The target is methylated-DNA--protein-cysteine methyltransferase.

Target sequence: MGSEQLFQAIVRMPVMHVGVRTEADKIVEIRYLDTSTEIIRPKNSLAERAARQLERYAADPDFAFDLPLAEAGSAFQRRVWQAMCRIPRGRTRTYGALAKALGSAPRAVGQACGANPFPLVVPCHRVVGASGIGGFAHHAAGFHVDIKRWLLRHEKAI

Starting binder: MDYAKLSPEEKQAIRREAQRLMREAWDRGDEELTEAFGEAMTRSPDEQVARLAELIERVRRAQ

The predicted pose of the binder on its target:
């Protein structure tokens, strides 16, 4: 099943494409896609709203997203994602510090960060390793780490 | 004030100011204020704007 049937929009951004999946009146998924993925013009008004906000964020890292997100994840995952939302644009927090704040361990926090279904809006890229950017979306190197680095530079966090 | 009636631009201006103040609180180690802004930003859109505006006014009155 191709991207055309899964996503209600695929939006161009500087170093990746971004897929937006909607169901009824909620965003159910945001996904990083490589730039070989074809653009999909928004198929509904919510997808169009999301696409416009992604374009605004690409132009202005201070743009604040205003999108209705579906509930997702376990209670622990939601605690981690809410804690990520408390990291301001242009700042970062280590996996260790986030784990300490949550009474958890860095590995469990890292797994929850990687499970984030709403990257960008829930800013998992702002969580970093103690001695470097660390992994991203369950990856230690490559495409997803390059996206994380671009986002952090865009936000002037690094 | 009925924040639901603000234009999208007015709501965005409140969010931008809140982001700026949150970064300042973060930089000086004001954990209580940083957490208050962060919590507000996880609320539904209309509740978010109302709470952020309250926090902005609180910061301005303290200055």
């Amino acid at each position: 099943m191709g991207s055309e049937q899964l996503f209600q929009a695929i939006v161009r951004m500087p170093v990746m494409h971004v897929g937006v999946r909607t169901e009824a009146d909620k965003i159910v998924e945001i996904r990083y896609l490589d730039t070989s993925t074809e653009i999909i013009r928004p198929k509904n008004s919510l997808a169009e709203r999301a696409a416009r906000q992604l374009e605004r964020y690409a132009a202005d890292p201070d743009f604040a997203f205003d999108l209705p997100l579906a509930e997702a994840g376990s209670a622990f995952q939601r605690r981690v994602w809410q804690a990520m939302c408390r990291i301001p644009r242009g700042r970062t927090r280590t996996y260790g510090a986030l784990a300490k704040a949550l009474g958890s361990a860095p590995r469990a926090v890292g797994q929850a960060c990687g499970a984030n279904p709403f990257p960008l809006v829930v800013p998992c890229h702002r969580v970093v390793g103690a001695s470097g950017i660390g992994g991203f979306a369950h990856h230690a190197a490559g495409f997803h780490v390059d996206i994380k680095r671009w986002l952090l530079r865009h936000e002037k966090a690094i | 004030m009925d924040y639901a009636k603000l234009s999208p631009e007015e709501k965005q201006a409140i969010r931008r100011e809140a982001q700026r103040l949150m970064r300042e609180a973060w930089d000086r180690g004001d954990e209580e204020l940083t957490e208050a802004f962060g919590e507000a930003m996880t609320r539904s859109p209309d509740e978010q704007v109302a709470r952020l505006a309250e926090l902005i006014e609180r910061v301005r009155r303290a200055q």

All structures and changes in binding here are computed, and none is confirmed by measurement.

## Trial 1: Position 4

Imagine swapping A to S at position 4 of the starting binder, our reference. How does affinity compare?

Predicted affinity is comparable, so the reference stays. Neither side chain makes steady contact with the target from this loop.

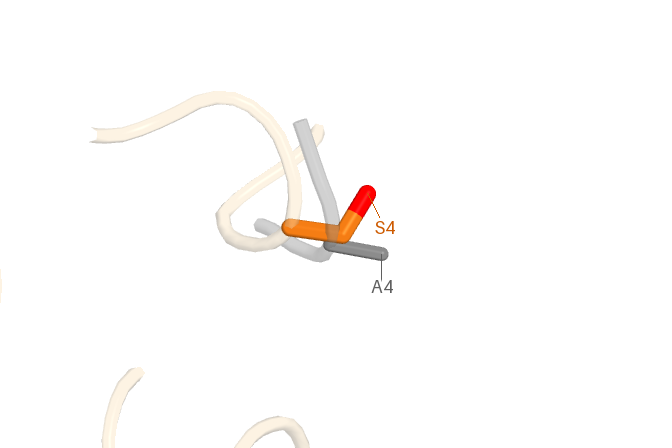
A to S at position 4, with the old side chain gray, the new orange and target residues blue when near enough to draw (none here). In every panel, a dashed line is a polar contact in that particular model; the text goes by what most predictions agree on, which may be fewer bonds.

## Trial 2: Position 35

True or false: with E to D at position 35, the binder no longer binds as well?

False; it is predicted to bind about as well, and the swap is not kept. The shorter acid on helix 2 forms a salt bridge with target R86, which E35 only grazes. Binder Q12 loses its hold on target A64, perhaps offsetting the gain.

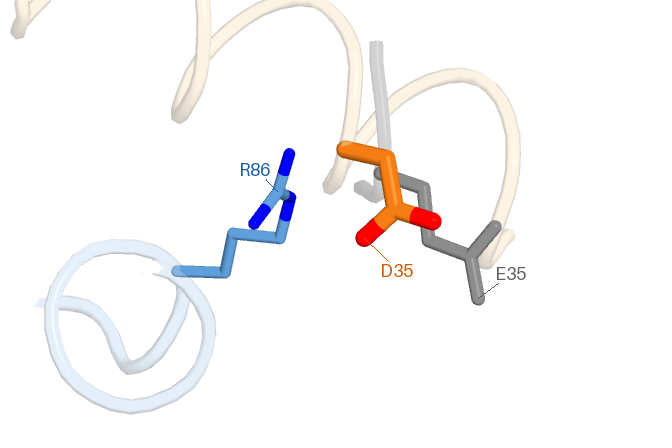
E to D at position 35, beside target R86.

## Trial 3: Position 16

How does R to L at position 16 affect the thermodynamic favorability of binding?

Computed favorability goes down. On helix 1, binder R16 forms a salt bridge with target D60, despite lying near the target's positive R56. Leucine rests against target D62 but cannot pair with an acid, which probably explains the loss.

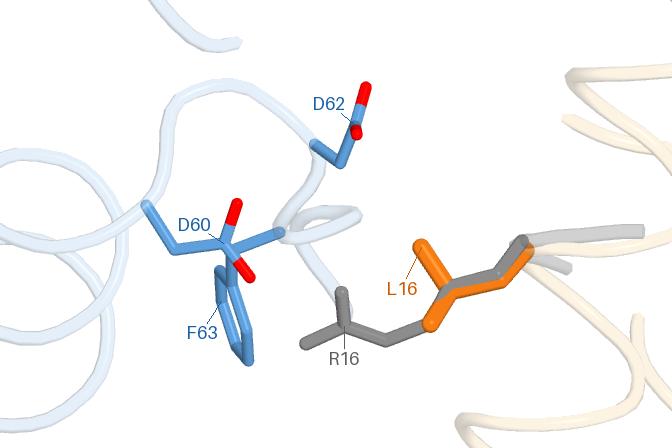
R to L at position 16, with target D60, D62 and F63.

## Trial 4: Position 19

Does binding get worse or better with Q to M at position 19?

Worse, the prediction says. Glutamine on helix 1 only brushes target R89, whereas methionine lies against target P88 and R89. The added contact does not explain the decline.

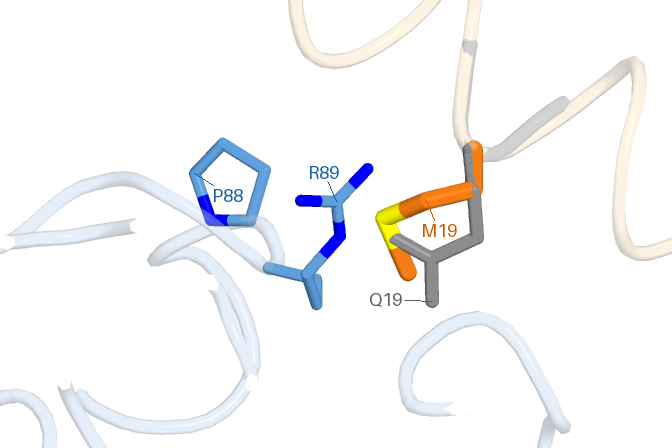
Q to M at position 19, with target P88 and R89.

## Trial 5: Positions 16, 23, 35 and 39

Will R to A at position 16, R to V at 23, and E to H at both 35 and 39 let the binder engage more strongly?

No, far less strongly in the model, which finds no reliable bound arrangement. The swaps remove salt bridges to target D60 and D62, plus the acids near target R86. Lost charge pairing is plausible, but no single swap can be blamed.

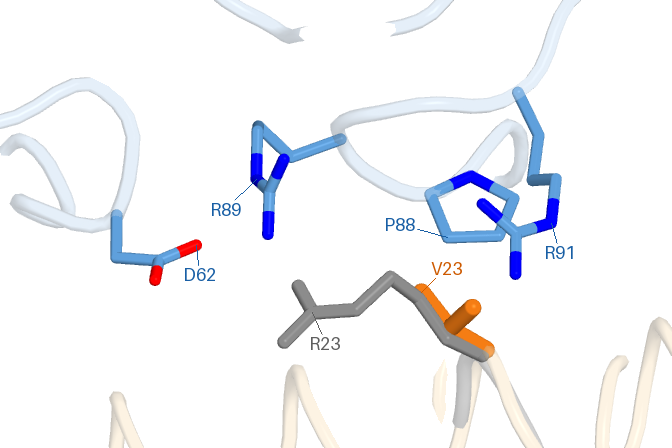
R to V at position 23, overlaid on the reference pose near target D62, P88, R89 and R91.

## Trial 6: Positions 15, 16, 19 and 39

True or false: R to T at position 15, R to H at 16, Q to I at 19 and E to R at 39 together boost affinity?

False; predicted affinity falls sharply, and the binder's placement becomes uncertain. The arginines that pair with target D66 and D60 are gone, while a new one may repel target R86. These effects cannot be separated here.

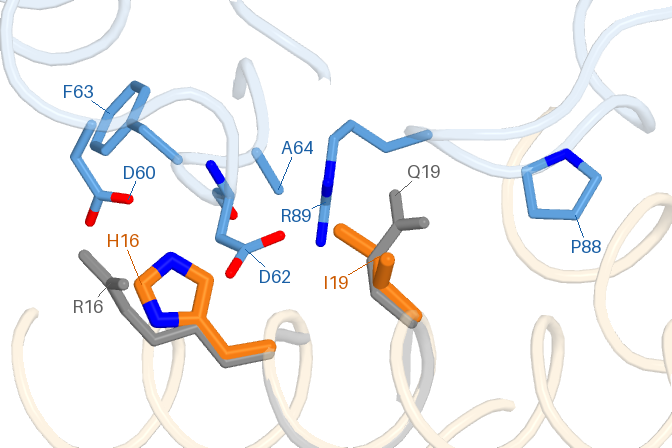
R to H at position 16 and Q to I at 19, overlaid on the reference pose near target D60, D62 and R89.

## Trial 7: Position 27

Imagine a binder differing from the reference only by D to N at position 27. How does its affinity compare?

It is predicted to be much lower. Binder D27, on helix 1, forms a salt bridge with target R91; with asparagine, no dependable complex emerges. Since the two side chains are similar in size, the negative charge is probably what matters.

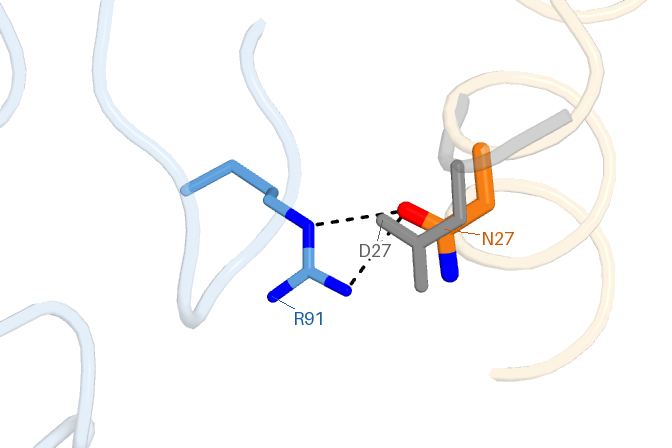
D to N at position 27, beside target R91.

## Trial 8: Position 16

True or false: with R to N at position 16, the binder binds less well than the reference?

True, as modelled. Asparagine scarcely reaches target D60 and D62, and binder Q12 loses contact with target A64, as it does with leucine. Polarity alone seems no substitute for arginine's reach and charge.

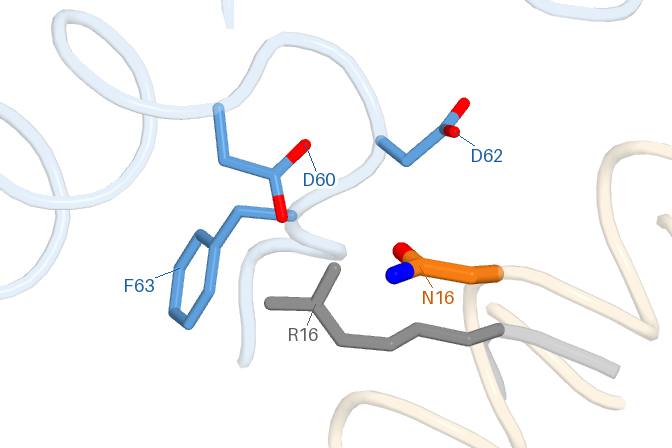
R to N at position 16, with target D60, D62 and F63.

## Trial 9: Position 35

How is the favorability of binding affected by E to W at position 35?

It is predicted to drop steeply. Glutamate only skims target R86, yet tryptophan leaves the binding mode unresolved. Given that aspartate is tolerated, lost charge or added bulk may be responsible.

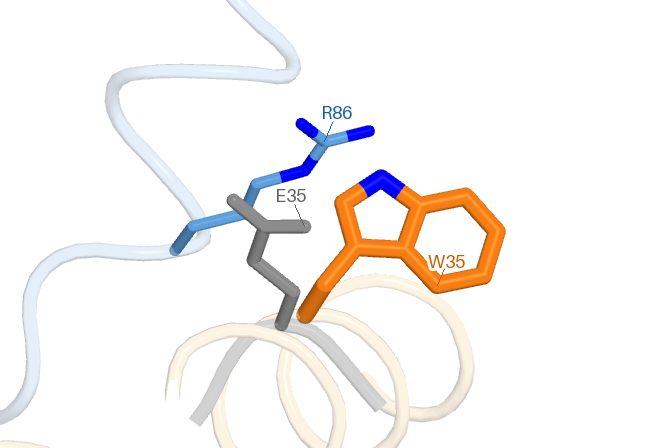
E to W at position 35, beside target R86.

## Trial 10: Positions 16, 27, 35 and 39

Is binding worse or better with R to G at position 16, D to S at 27, E to N at 35 and E to L at 39?

Far worse, by prediction, with no trustworthy complex. The binder gives up its charged partners for target D60 and R91 and its acids near target R86. Glycine may also loosen helix 1, though individual contributions are unknown.

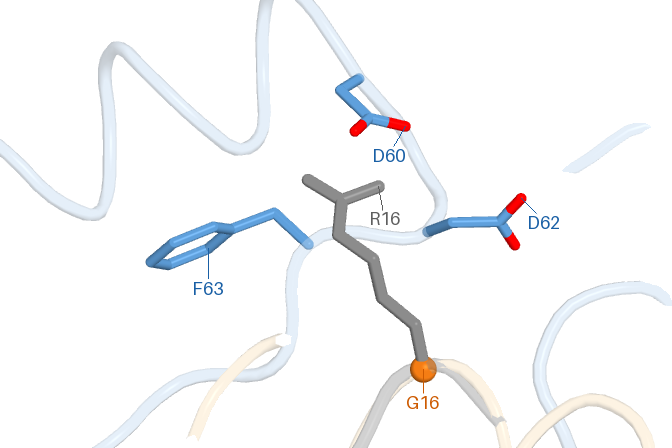
R to G at position 16, overlaid on the reference pose near target D60, D62 and F63.

## Trial 11: Positions 26, 27, 35 and 39

Will W to Y at position 26, D to P at 27, and E to D at both 35 and 39 strengthen binding?

No, computed binding is much weaker, and its geometry is unclear. In the reference, binder W26 covers target I87, P88 and R91. Tyrosine offers less surface, while proline removes the acid facing R91 and may distort the helix. Any of the swaps could contribute.

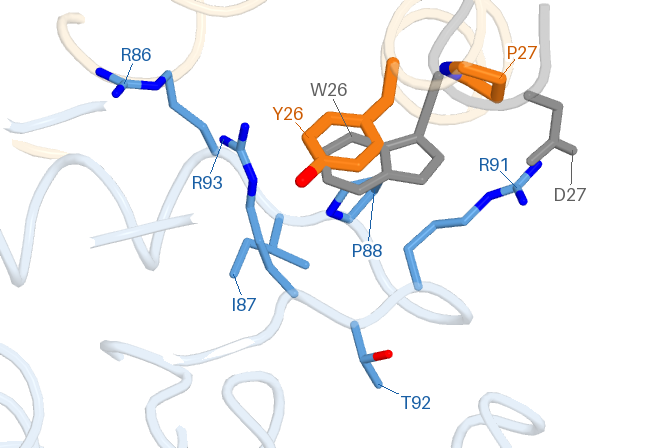
W to Y at position 26 and D to P at 27, near target I87, P88 and R91.

## Trial 12: Position 23

True or false: R to E at position 23 boosts affinity?

False; predicted affinity goes down, and the variant cannot be placed reliably. Binder R23, on helix 1, pairs with target D62 and leans on target P88 and R89. Reversing its charge might ease repulsion from R89, but probably sets acid against acid at D62.

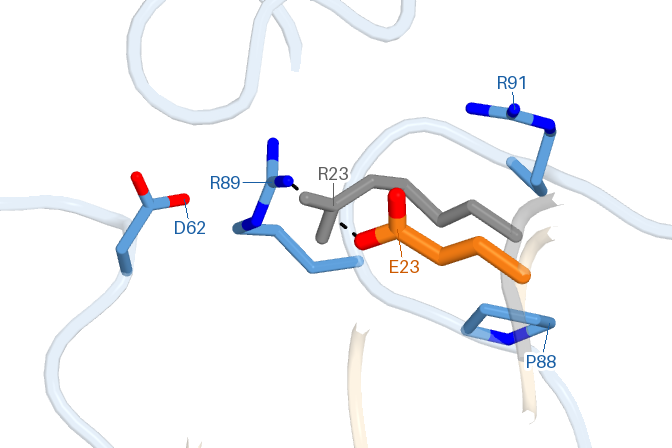
R to E at position 23, with target D62, P88, R89 and R91.

## Trial 13: Position 23

Suppose the only swap is R to W at position 23. How does affinity compare?

It is computed to be far lower, with no settled bound structure. Like glutamate, tryptophan cannot form the salt bridge to target D62, and its rigid ring may also fit poorly beside target P88.

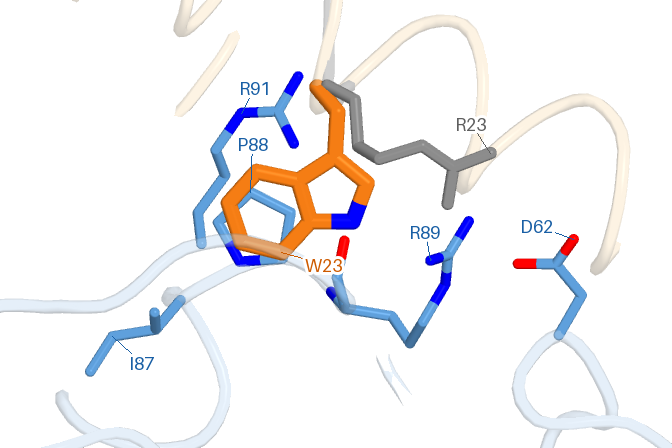
R to W at position 23, overlaid on the reference pose near target D62, P88 and R89.

## Trial 14: Position 39

True or false: with E to H at position 39, the binder no longer binds as well?

True; it is predicted to bind far less well, in no clear orientation. Binder E39, on helix 2, hardly meets target R86, so direct contact does not explain so large a loss. Longer-range charge attraction may matter.

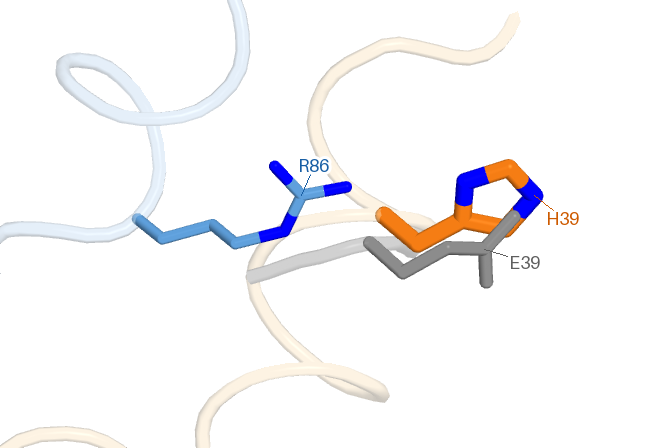
E to H at position 39, beside target R86.

## Trial 15: Position 62

How does A to S at position 62 affect the favorability of binding?

It is essentially unaffected in the prediction, so the starting binder remains the reference. This helix 3 position has no lasting target contact with either side chain.

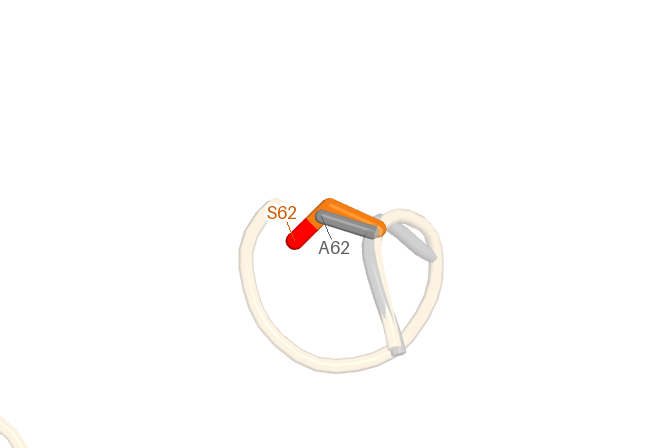
A to S at binder position 62, with no target residue near enough to draw.

## Trial 16: Position 44

Does binding get worse or better with S to P at position 44?

Better, the model suggests, and this becomes the reference. Neither loop residue steadily touches the target, and some packing elsewhere disappears, including binder P45 against target D66. The contacts do not explain the gain; proline may stiffen the loop before helix 3.

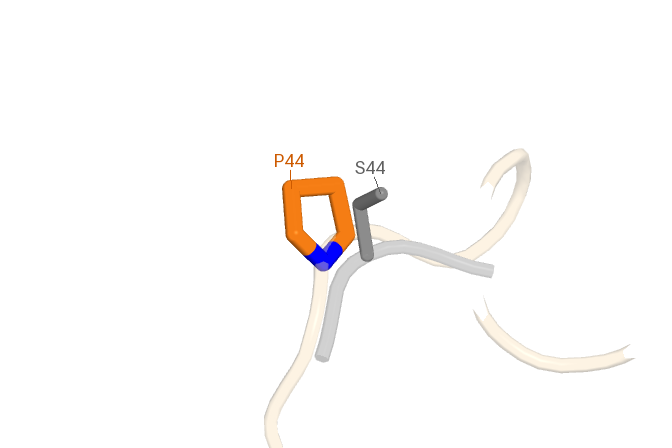
S to P at position 44, with no target residue near enough to draw.

## Trial 17: Positions 12, 22, 26 and 38

Will Q to S at position 12, M to I at 22, W to F at 26 and G to D at 38 let the new reference engage more strongly?

No, far less strongly by prediction, without a convincing complex. Smaller side chains at 12 and 26 may sacrifice the hydrogen bond to target A64's backbone and packing around target P88. Isoleucine adds branching near P88 and aspartate adds bulk near target R86, so the cause remains open.

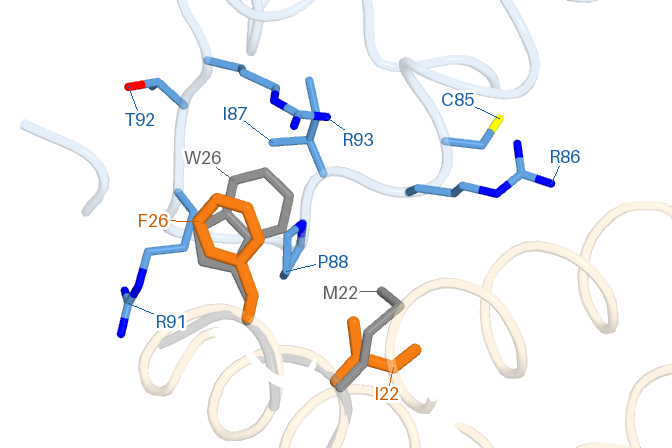
W to F at position 26 and M to I at 22, overlaid on the reference pose near target I87, P88, R91 and R93.

## Trial 18: Position 41

True or false: M to K at position 41 boosts affinity?

True; predicted affinity rises greatly, and K41 joins P44 in the reference. Methionine has no steady target contact, whereas lysine reaches from helix 2 to hydrogen-bond with the backbone of target C85, presumably at its carbonyl oxygen. Binder Q19 also gains a hydrogen bond to target D62's backbone. Both bonds may contribute.

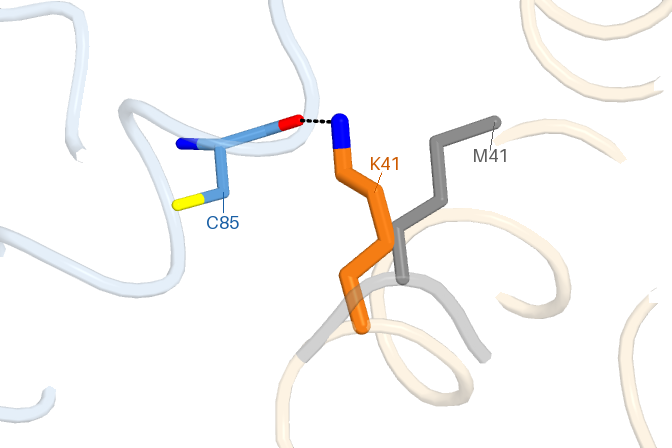
M to K at position 41, beside target C85.

## Trial 19: Positions 4, 18, 22 and 52

Imagine adding A to S at position 4, A to G at 18, M to N at 22 and L to A at 52. How does affinity compare?

Predicted affinity is higher, and all four swaps are kept. Of these positions, only 22 steadily contacts the target, trading methionine's packing against target R86 and P88 for asparagine's hydrogen bond to the R86 backbone.

Binder R15 gains a hydrogen bond to target F65's backbone and binder T34 gains one to target R86, while binder K41 loses its bond to target C85. The new polar contacts may explain the improvement, but no swap can take sole credit.

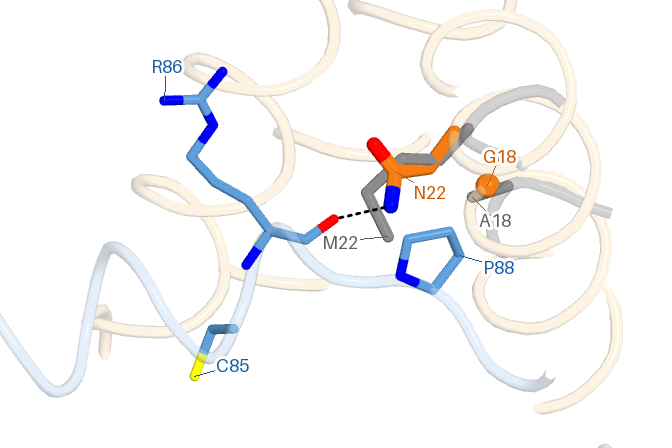
M to N at position 22 and A to G at 18, with target C85, R86 and P88.

## What the predictions favor

The best design, predicted to bind far better than the start, carries the swaps from trials 16, 18 and 19: MDYSKLSPEEKQAIRREGQRLNREAWDRGDEELTEAFGEAKTRPPDEQVARAAELIERVRRAQ

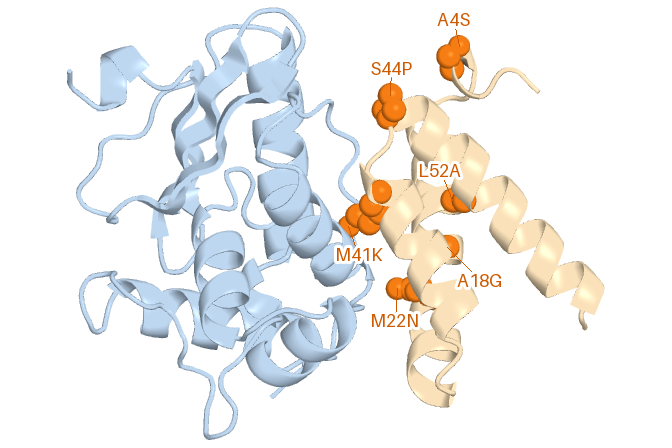
The final complex, with the target pale blue, the binder pale orange and side chains that differ from the start as orange spheres.

The predictions favor a first helix that matches the charges on the target's loops: binder R15, R16 and R23 face target D66, D60 and D62, and binder D27 faces target R91. Binder W26 supplies a broad aromatic surface around target P88, while the amides of binder Q12, Q19 and N22 hydrogen-bond to the target's backbone. Positions 12, 15, 22 and 26 are never changed alone, so their preferences are less certain.

On helix 2, the predictions favor E or D at 35 and E at 39, near target R86 and Q82, and lysine at 41 beside target C85. Proline is favored in the loop at 44.

They argue against neutralizing positions 16, 27 or 39, reversing the charge at 23, placing tryptophan at 23 or 35, or trading the amide at 19 for methionine.